Mutating a helical minibinder against a DUF3240 protein

The surface covered by this binder lies on a DUF3240 domain-containing protein from Methylophilaceae. It takes in a helix rich in acidic residues, a segment bearing leucines and a valine, and the end of another helix where a histidine and a tyrosine lead into a loop. The minibinder has 85 residues and three helices. All structures and binding outcomes here come from a computer model's predictions, and none has been measured in an experiment.

Target sequence: MECLLTIFAPPALEEALVDWLLEEERIHGFSTAEIFGHGERESGMTLLEQVAGRQRRVQFLVQTDAAMAADMIRHLREHYAGAGLHYLLTPVIEGGRI

Starting binder sequence: GAAARLAKASDRLGRAVRDKILMVERLLRELPPDAPPARRALIERVHGELLQLEEWYADAKAAFEGGKISAVEYHRQLAQIGGRL

Predicted starting complex, target first:
């Protein structure tokens, strides 16, 4: 099943996650976007966000299959536990290149 | 591979922690004399917490290099420091 794994990461972890994804042979591409969170301010705020008063994150979009997505989530749980990441796993009805 | 990626992540994080400490120290130096006292207190608290993260980074690195923690545990601690930074 084709899936979209969306990862929201603290900005300081962006380059480590990019390096990991670029070295993973089963991942054929991904994109990143800077986003700003609203609402919760407690355990999710970095130190600079406390000074700036808003929550900034890097969003990763990784289109892959369900088996690889499960492997990726296991990797995140193993290596990034407690680091403030969260993810969404969603099905892809259709993907392709034009 | 994995060992090279861990060393690269460690070096990058160490520099990021130092850069953020320097940025906050600059913020304190440039704070206007009439800034609200609460603003100064917040920035000073963040500065202290950044120094604690730098200490944590140094301790984790020494523990890993001394064989006291595994590569997986070291990476996890680096990620936690980065997530707070």
């Amino acid at each position: 099943m084709e899936c979209l794994l969306t990862i929201f990461a603290p900005p300081a972890l962006e380059e480590a996650l990019v390096d990991w994804l670029l070295e993973e042979e089963r991942i054929h591409g991904f994109s990143t976007a800077e986003i700003f969170g609203h609402g919760e301010r407690e355990s999710g705020m970095t130190l600079l966000e406390q000074v700036a008063g808003r929550q900034r994150r890097v969003q990763f979009l990784v289109q892959t299959d369900a088996a690889m997505a499960a492997d990726m989530i296991r990797h995140l749980r193993e290596h990034y536990a407690g680091a403030g990441l969260h993810y969404l796993l969603t099905p892809v009805i259709e993907g392709g290149r034009i | 591979g994995a060992a090279a990626r861990l060393a690269k992540a460690s070096d990058r994080l160490g520099r990021a922690v130092r850069d953020k400490i320097l940025m906050v120290e600059r913020l304190l130096r440039e704070l206007p004399p009439d800034a609200p006292p609460a603003r100064r207190a917040l920035i000073e608290r963040v500065h202290g917490e950044l120094l604690q993260l730098e200490e944590w980074y140094a301790d984790a690195k020494a523990a890993f290099e001394g064989g006291k923690i595994s590569a997986v545990e070291y990476h996890r601690q680096l990620a936690q420091i980065g997530g707070r930074l």

At the start, the binder's first helix forms salt bridges with target Glu15, Asp19 and Glu23, and also reaches target Leu48. Its second helix lies across target Leu47, Gln50 and Val51, and its third meets the target from Glu78 to Gly82. Each candidate is compared with the parent sequence, meaning the best design so far.

What happens with H75L, in the binder's third helix?

Result: The candidate is a poorer predicted binder, and the parent sequence stays. Binder His75 rests against target His79 and Tyr80 and hydrogen bonds to the His79 backbone. Leucine's side chain cannot make that bond, which may matter, but the model places the mutant too uncertainly to describe its contacts.

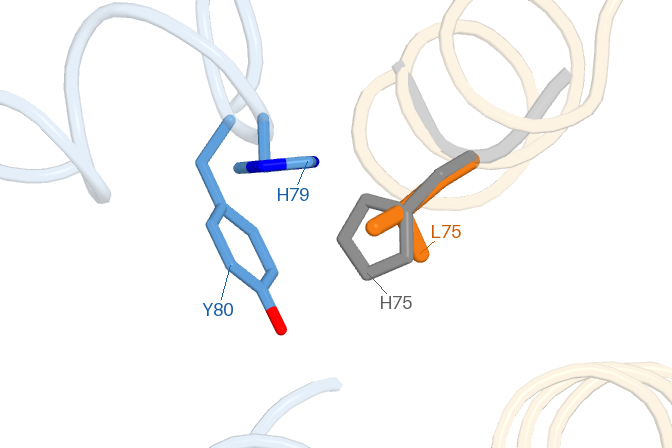
H75L beside target His79 and Tyr80, with the old side chain in gray, the new one in orange and target residues in blue. Here and below, any dashes link polar atoms that lie close in one sampled model; the discussion ignores those that don't recur across predictions.

How does A16Q, in the first helix, fare?

Result: It brings a predicted gain and is carried forward. Binder Ala16 has no consistent contact with the target, whereas glutamine lies against target Ala12. The longer side chain probably spans a gap that a methyl group cannot.

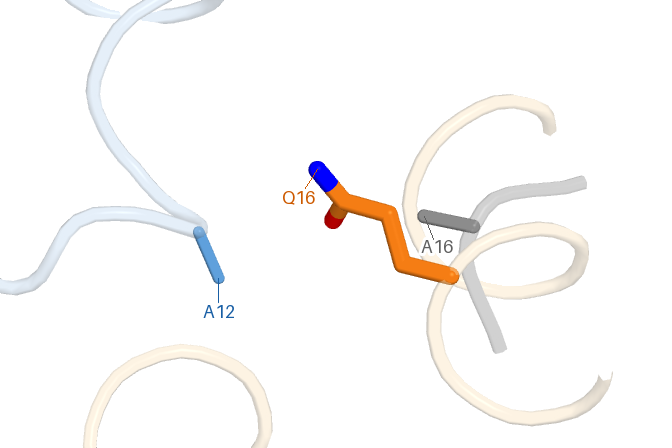
Binder mutation A16Q with target Ala12.

Does R84K, at the end of the third helix, make a difference?

Result: The prediction is essentially unchanged, so the binder keeps Arg84. Neither the arginine in the current parent sequence nor the lysine holds a lasting contact with the target. Exchanging one long, positive side chain for another seems to matter little here.

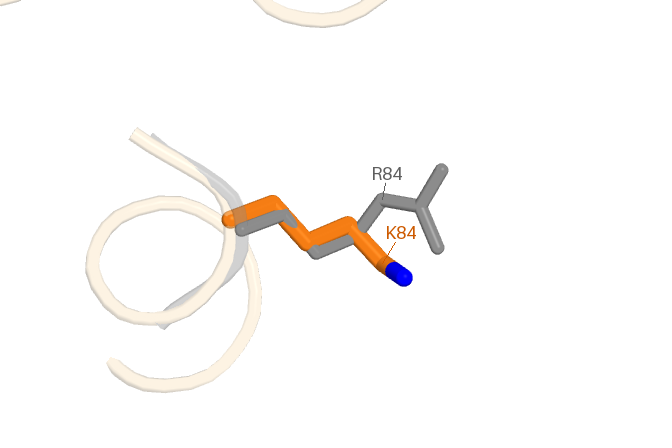
R84K on the binder, with no target residue near enough to draw.

What follows from R76E, a charge reversal in the third helix?

Result: The predicted loss is large, and the mutation is dropped. Binder Arg76 hydrogen bonds to the backbone of target Glu78 and leans on target Ala81. With glutamate, the model finds no reliable arrangement of the complex. Backbone oxygens near the end of a helix suit a positive hydrogen bond donor, so an acid may both forfeit the bond and be repelled.

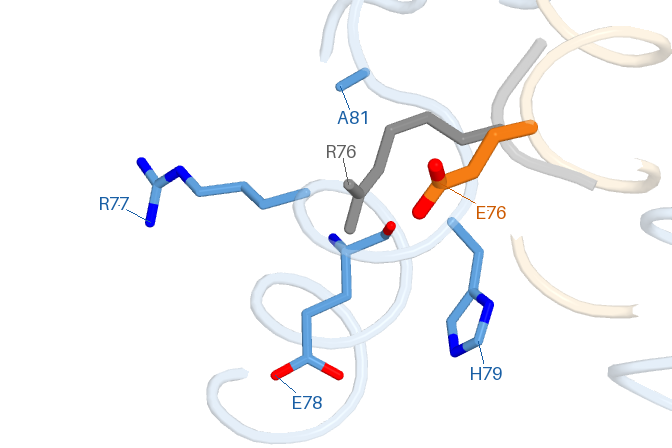
R76E near target Arg77, Glu78, His79 and Ala81.

How does R5K, early in the first helix, compare?

Result: This candidate is inferior by the score and is set aside. Binder Arg5 lies along target Asp19, Trp20 and Glu23, forming a salt bridge with the last. Lysine keeps that bridge but touches only Glu23, and binder Lys8 stops packing against target Asp19. Charge alone appears insufficient, perhaps because arginine's broad, flat tip covers more of this surface.

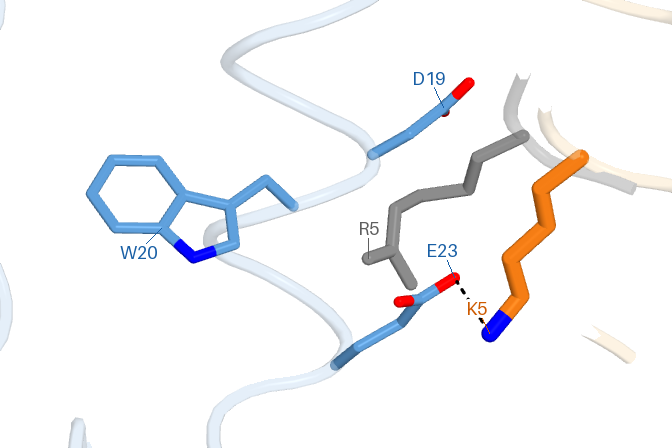
R5K facing target Asp19, Trp20 and Glu23.

What does R76A do in the third helix?

Result: It gives a predicted loss, and arginine stays. Alanine only grazes target His79, giving up the bond to the target Glu78 backbone and the contact with Ala81. Binder Gln80 also loses its bond to the target Ala81 backbone, and binder Arg5 leaves target Trp20. A new contact between binder Leu42 and target Gln50 apparently cannot compensate.

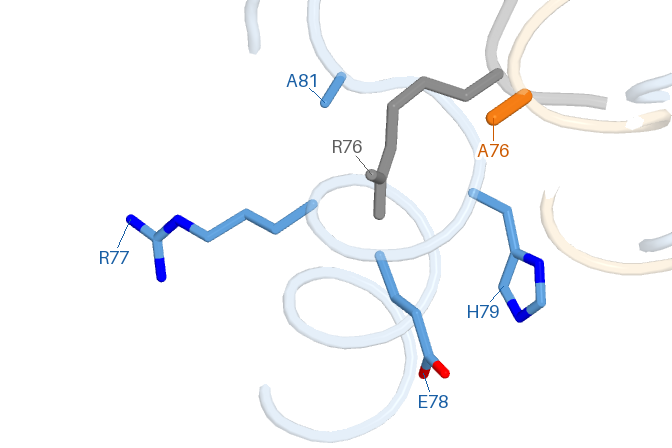
R76A with target Arg77, Glu78, His79 and Ala81.

What is the effect of A79I, one turn farther along that helix?

Result: The candidate is a far poorer predicted binder and is not kept. Binder Ala79 sits against target Tyr80. The isoleucine version has no dependable modelled position on the target, so its contacts are unknown. A plausible reading is that the surfaces meet too closely here for a branched side chain.

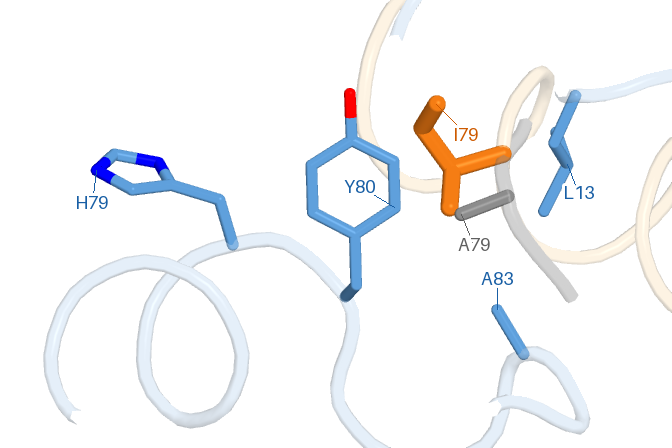
A79I among target Leu13, His79, Tyr80 and Ala83.

Does I43L, in the second helix, change the prediction?

Result: The candidate is superior by the score and becomes the parent sequence, which now carries A16Q and I43L. Binder Ile43 makes no regular contact, but leucine reaches target Val51. Binder Leu42 also meets target Gln50, and binder Leu85 forms a backbone hydrogen bond with target Leu48. Leucine and isoleucine are equal in size, so the benefit probably comes from shape.

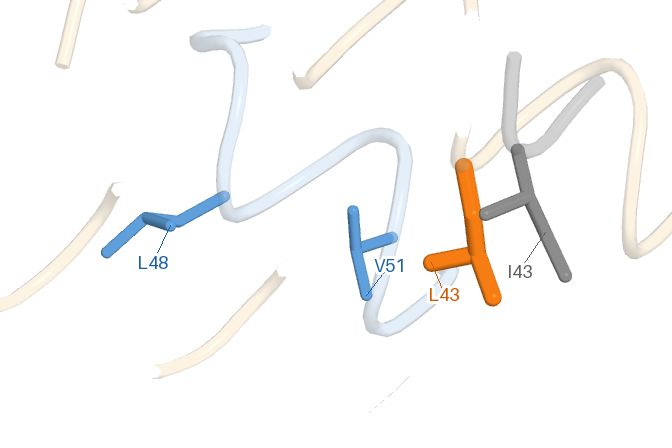
I43L beside target Leu48 and Val51.

What comes of R12V, in the first helix?

Result: Predicted binding is about level, and the parent sequence is retained. Binder Arg12 touches target Glu15 and forms salt bridges with Glu15 and Asp19. Valine still touches Glu15 but makes neither bridge. Meanwhile binder Lys8 gains packing and a salt bridge with that same glutamate, which may offset the loss.

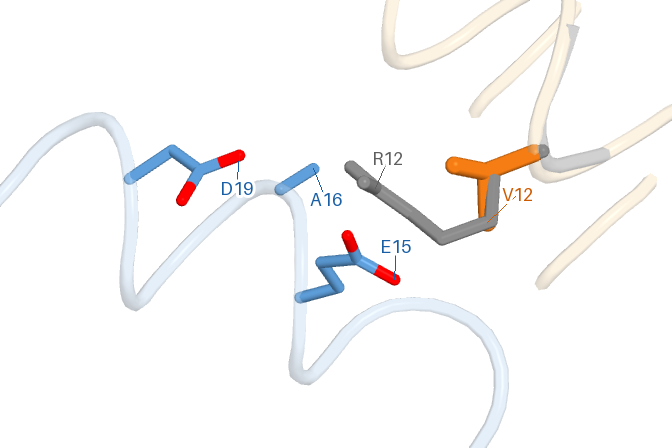
R12V opposite target Glu15, Ala16 and Asp19.

How does the third helix respond to R76S?

Result: Predicted binding weakens, so the binder again keeps Arg76. Serine merely brushes target His79 and Ala81. The bond to the target Glu78 backbone disappears, as does the one from binder Gln80 to target Ala81. Taken with glutamate and alanine, this suggests that the site needs arginine's reach along with its ability to donate hydrogen bonds.

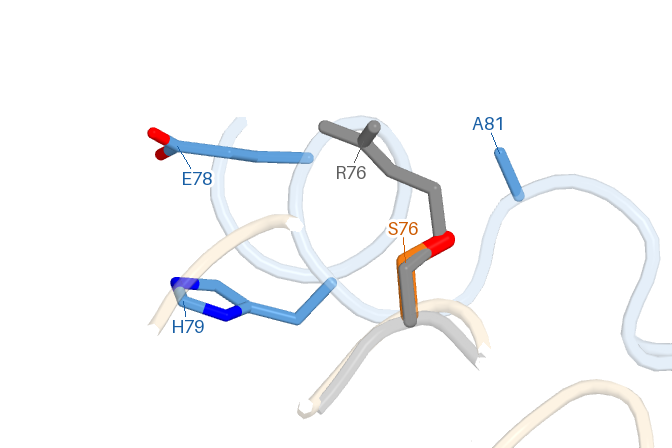
R76S near target Glu78, His79 and Ala81.

What about R12F, which puts an aromatic ring in the first helix?

Result: This is a predicted loss, and it is discarded. Like valine, phenylalanine contacts target Glu15 and gives up both salt bridges, while binder Lys8 pairs with Glu15. Since valine is tolerated, the missing bridges alone do not explain the outcome. The bulky ring may fit this acidic surface less well.

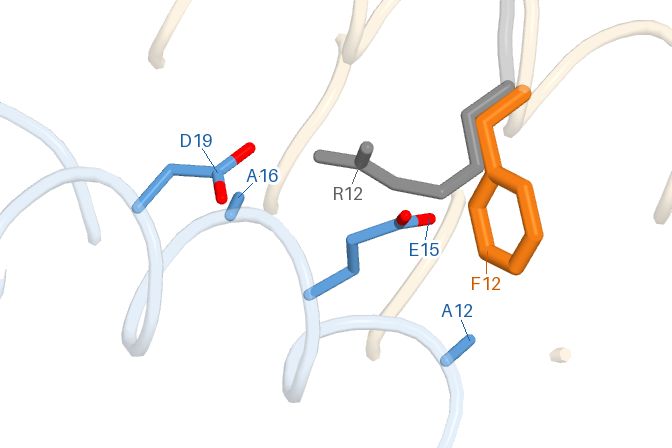
R12F with target Ala12, Glu15, Ala16 and Asp19.

Where does K20A, later in the first helix, leave the design?

Result: The candidate is a better predicted binder, and K20A joins the parent sequence. Both lysine and alanine contact target Leu48. With alanine, binder Leu53 packs against target Leu47 and binder Leu85 against target Leu48, although binder Arg12 loses its bridge to target Glu15 and binder Arg76 its contact with target Ala81. Removing a long, charged side chain may let the nonpolar surfaces settle together.

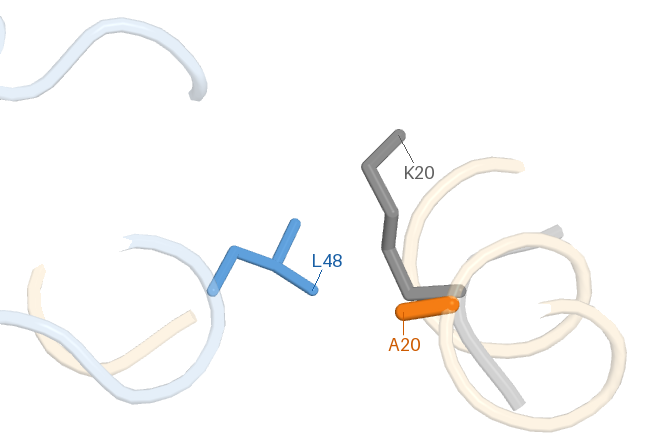
K20A next to target Leu48.

What does A9F, also in the first helix, bring?

Result: There is a predicted gain, and the mutation is kept. Binder Ala9 scarcely reaches target Ala16, while phenylalanine presses against both Leu13 and Ala16 of the target. Binder Arg76 regains target Ala81, and binder Leu85 parts from target Ala12. The ring likely helps by covering a nonpolar patch on the otherwise acidic helix.

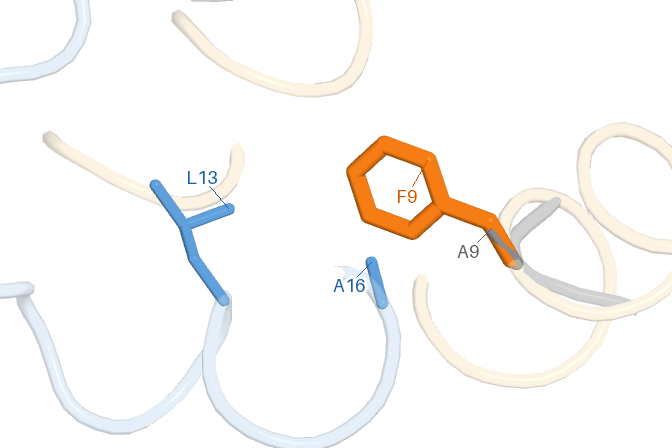
A9F beside target Leu13 and Ala16.

How does L85W, at the binder's C terminus, turn out?

Result: It is inferior by the score, so leucine remains. Binder Leu85 packs against target Leu48, and its backbone hydrogen bonds to target Thr46, Leu47 and Leu48. Tryptophan keeps all of these except the bond to Leu47. Binder Ala20 also loses target Leu48, and binder Leu53 loses target Leu47, suggesting that the large ring disturbs its neighbours.

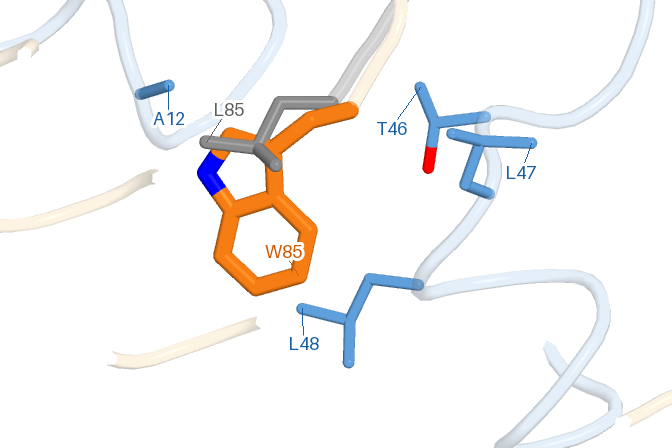
L85W with target Ala12, Thr46, Leu47 and Leu48.

What happens when G83K adds a side chain late in the third helix?

Result: A large predicted loss follows, and the parent sequence stands. Binder Gly83 lightly touches target Pro10, Leu13, Thr46 and Ala83. Lysine lies against target Ala83 and Gly84, while binder Ala79 gains target Leu13 and binder Arg76 loses target Ala81. The added bulk or charge may upset a close approach between the proteins.

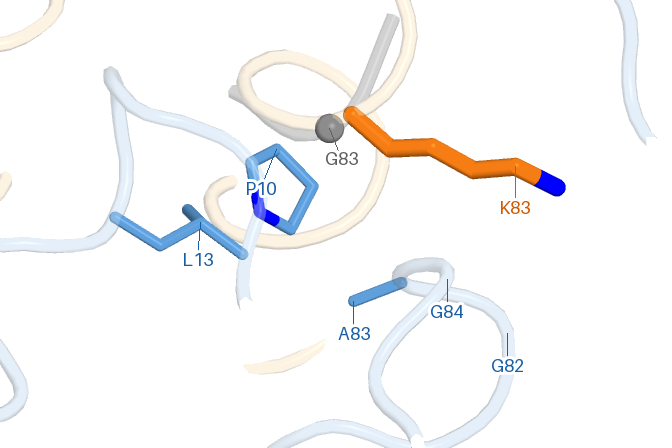
G83K among target Pro10, Leu13, Gly82, Ala83 and Gly84.

Does H47R, in the second helix, matter?

Result: The two designs are roughly tied by the score, and the binder keeps His47. Neither side chain consistently meets the target, which fits the neutral outcome. Elsewhere, binder Leu85 gains contact with target Ala12 but loses its backbone bond to target Leu47, and binder Arg84 stops packing against that leucine.

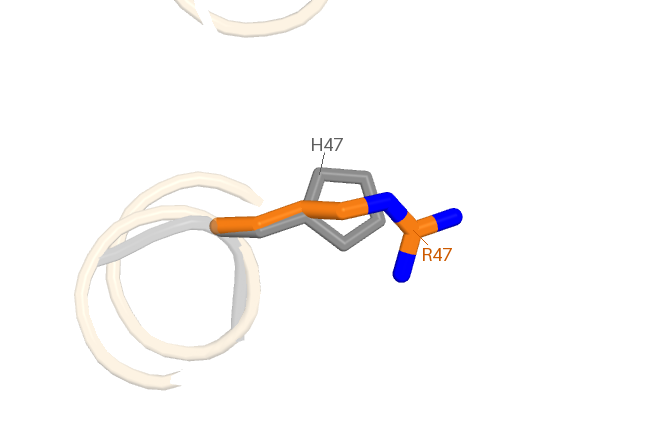
H47R on the binder, with no target residue within drawing range.

How does G83T, in the third helix, compare with the parent sequence?

Result: It is a much poorer predicted binder, so glycine stays. In place of glycine's faint contacts, threonine rests on target Pro10 and Ala83 and hydrogen bonds to the Ala83 backbone. Binder Ala79 again picks up target Leu13. These added contacts do not explain the loss, but the cost of both lysine and threonine suggests that the best fit leaves little room for a side chain.

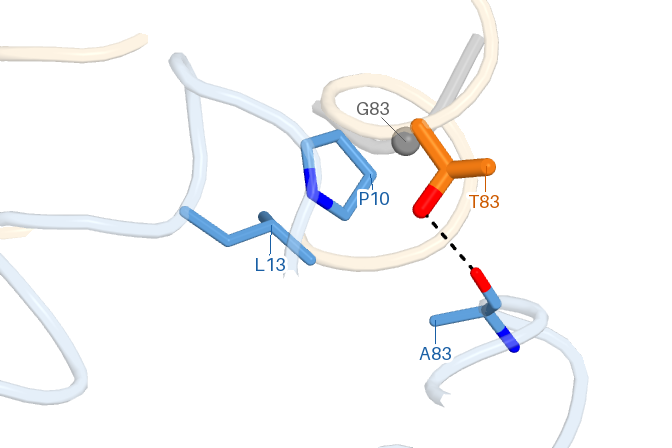
G83T near target Pro10, Leu13 and Ala83.

The best design overall carries A9F, A16Q, K20A and I43L. It is a far better predicted binder than the starting sequence, and its interface is modelled with confidence.

Final binder sequence: GAAARLAKFSDRLGRQVRDAILMVERLLRELPPDAPPARRALLERVHGELLQLEEWYADAKAAFEGGKISAVEYHRQLAQIGGRL

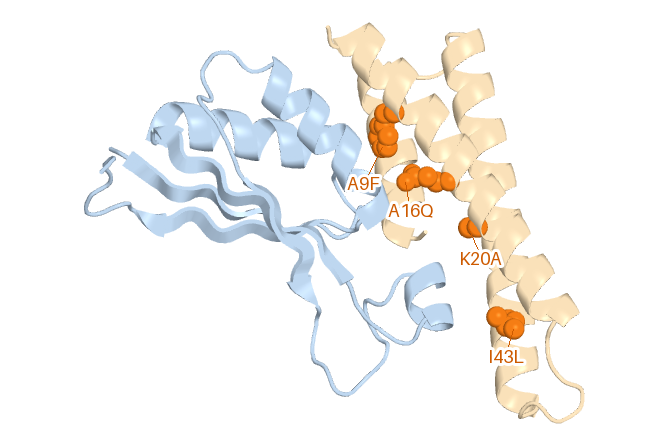
The whole final complex, with the target in pale blue, the binder in pale orange and the side chains that differ from the start as orange spheres.

On the binder's first helix, the predictions favor arginine at position 5 against target Asp19, Trp20 and Glu23, phenylalanine at 9 over target Leu13 and Ala16, and glutamine at 16 reaching target Ala12. Binder Lys8 adds a salt bridge to target Asp19, while position 12 accepts either arginine or valine.

Around target Leu47, Leu48 and Val51, they favor nonpolar side chains of modest size: alanine at binder position 20 and leucine at 43 and 85. Binder Val46, Leu50 and Leu53 also cover this patch, though no candidate tests them, and the binder's terminal backbone hydrogen bonds to it.

Along the target stretch from Glu78 to Ala83, the predictions favor histidine at binder position 75 and arginine at 76 for hydrogen bonding and packing, with alanine at 79 and glycine at 83 where space appears tight. They argue against leucine at 75, a short side chain at 76, lysine at 5 and large rings at 12 or 85, and most strongly against an acid at 76 or added bulk at 79 or 83.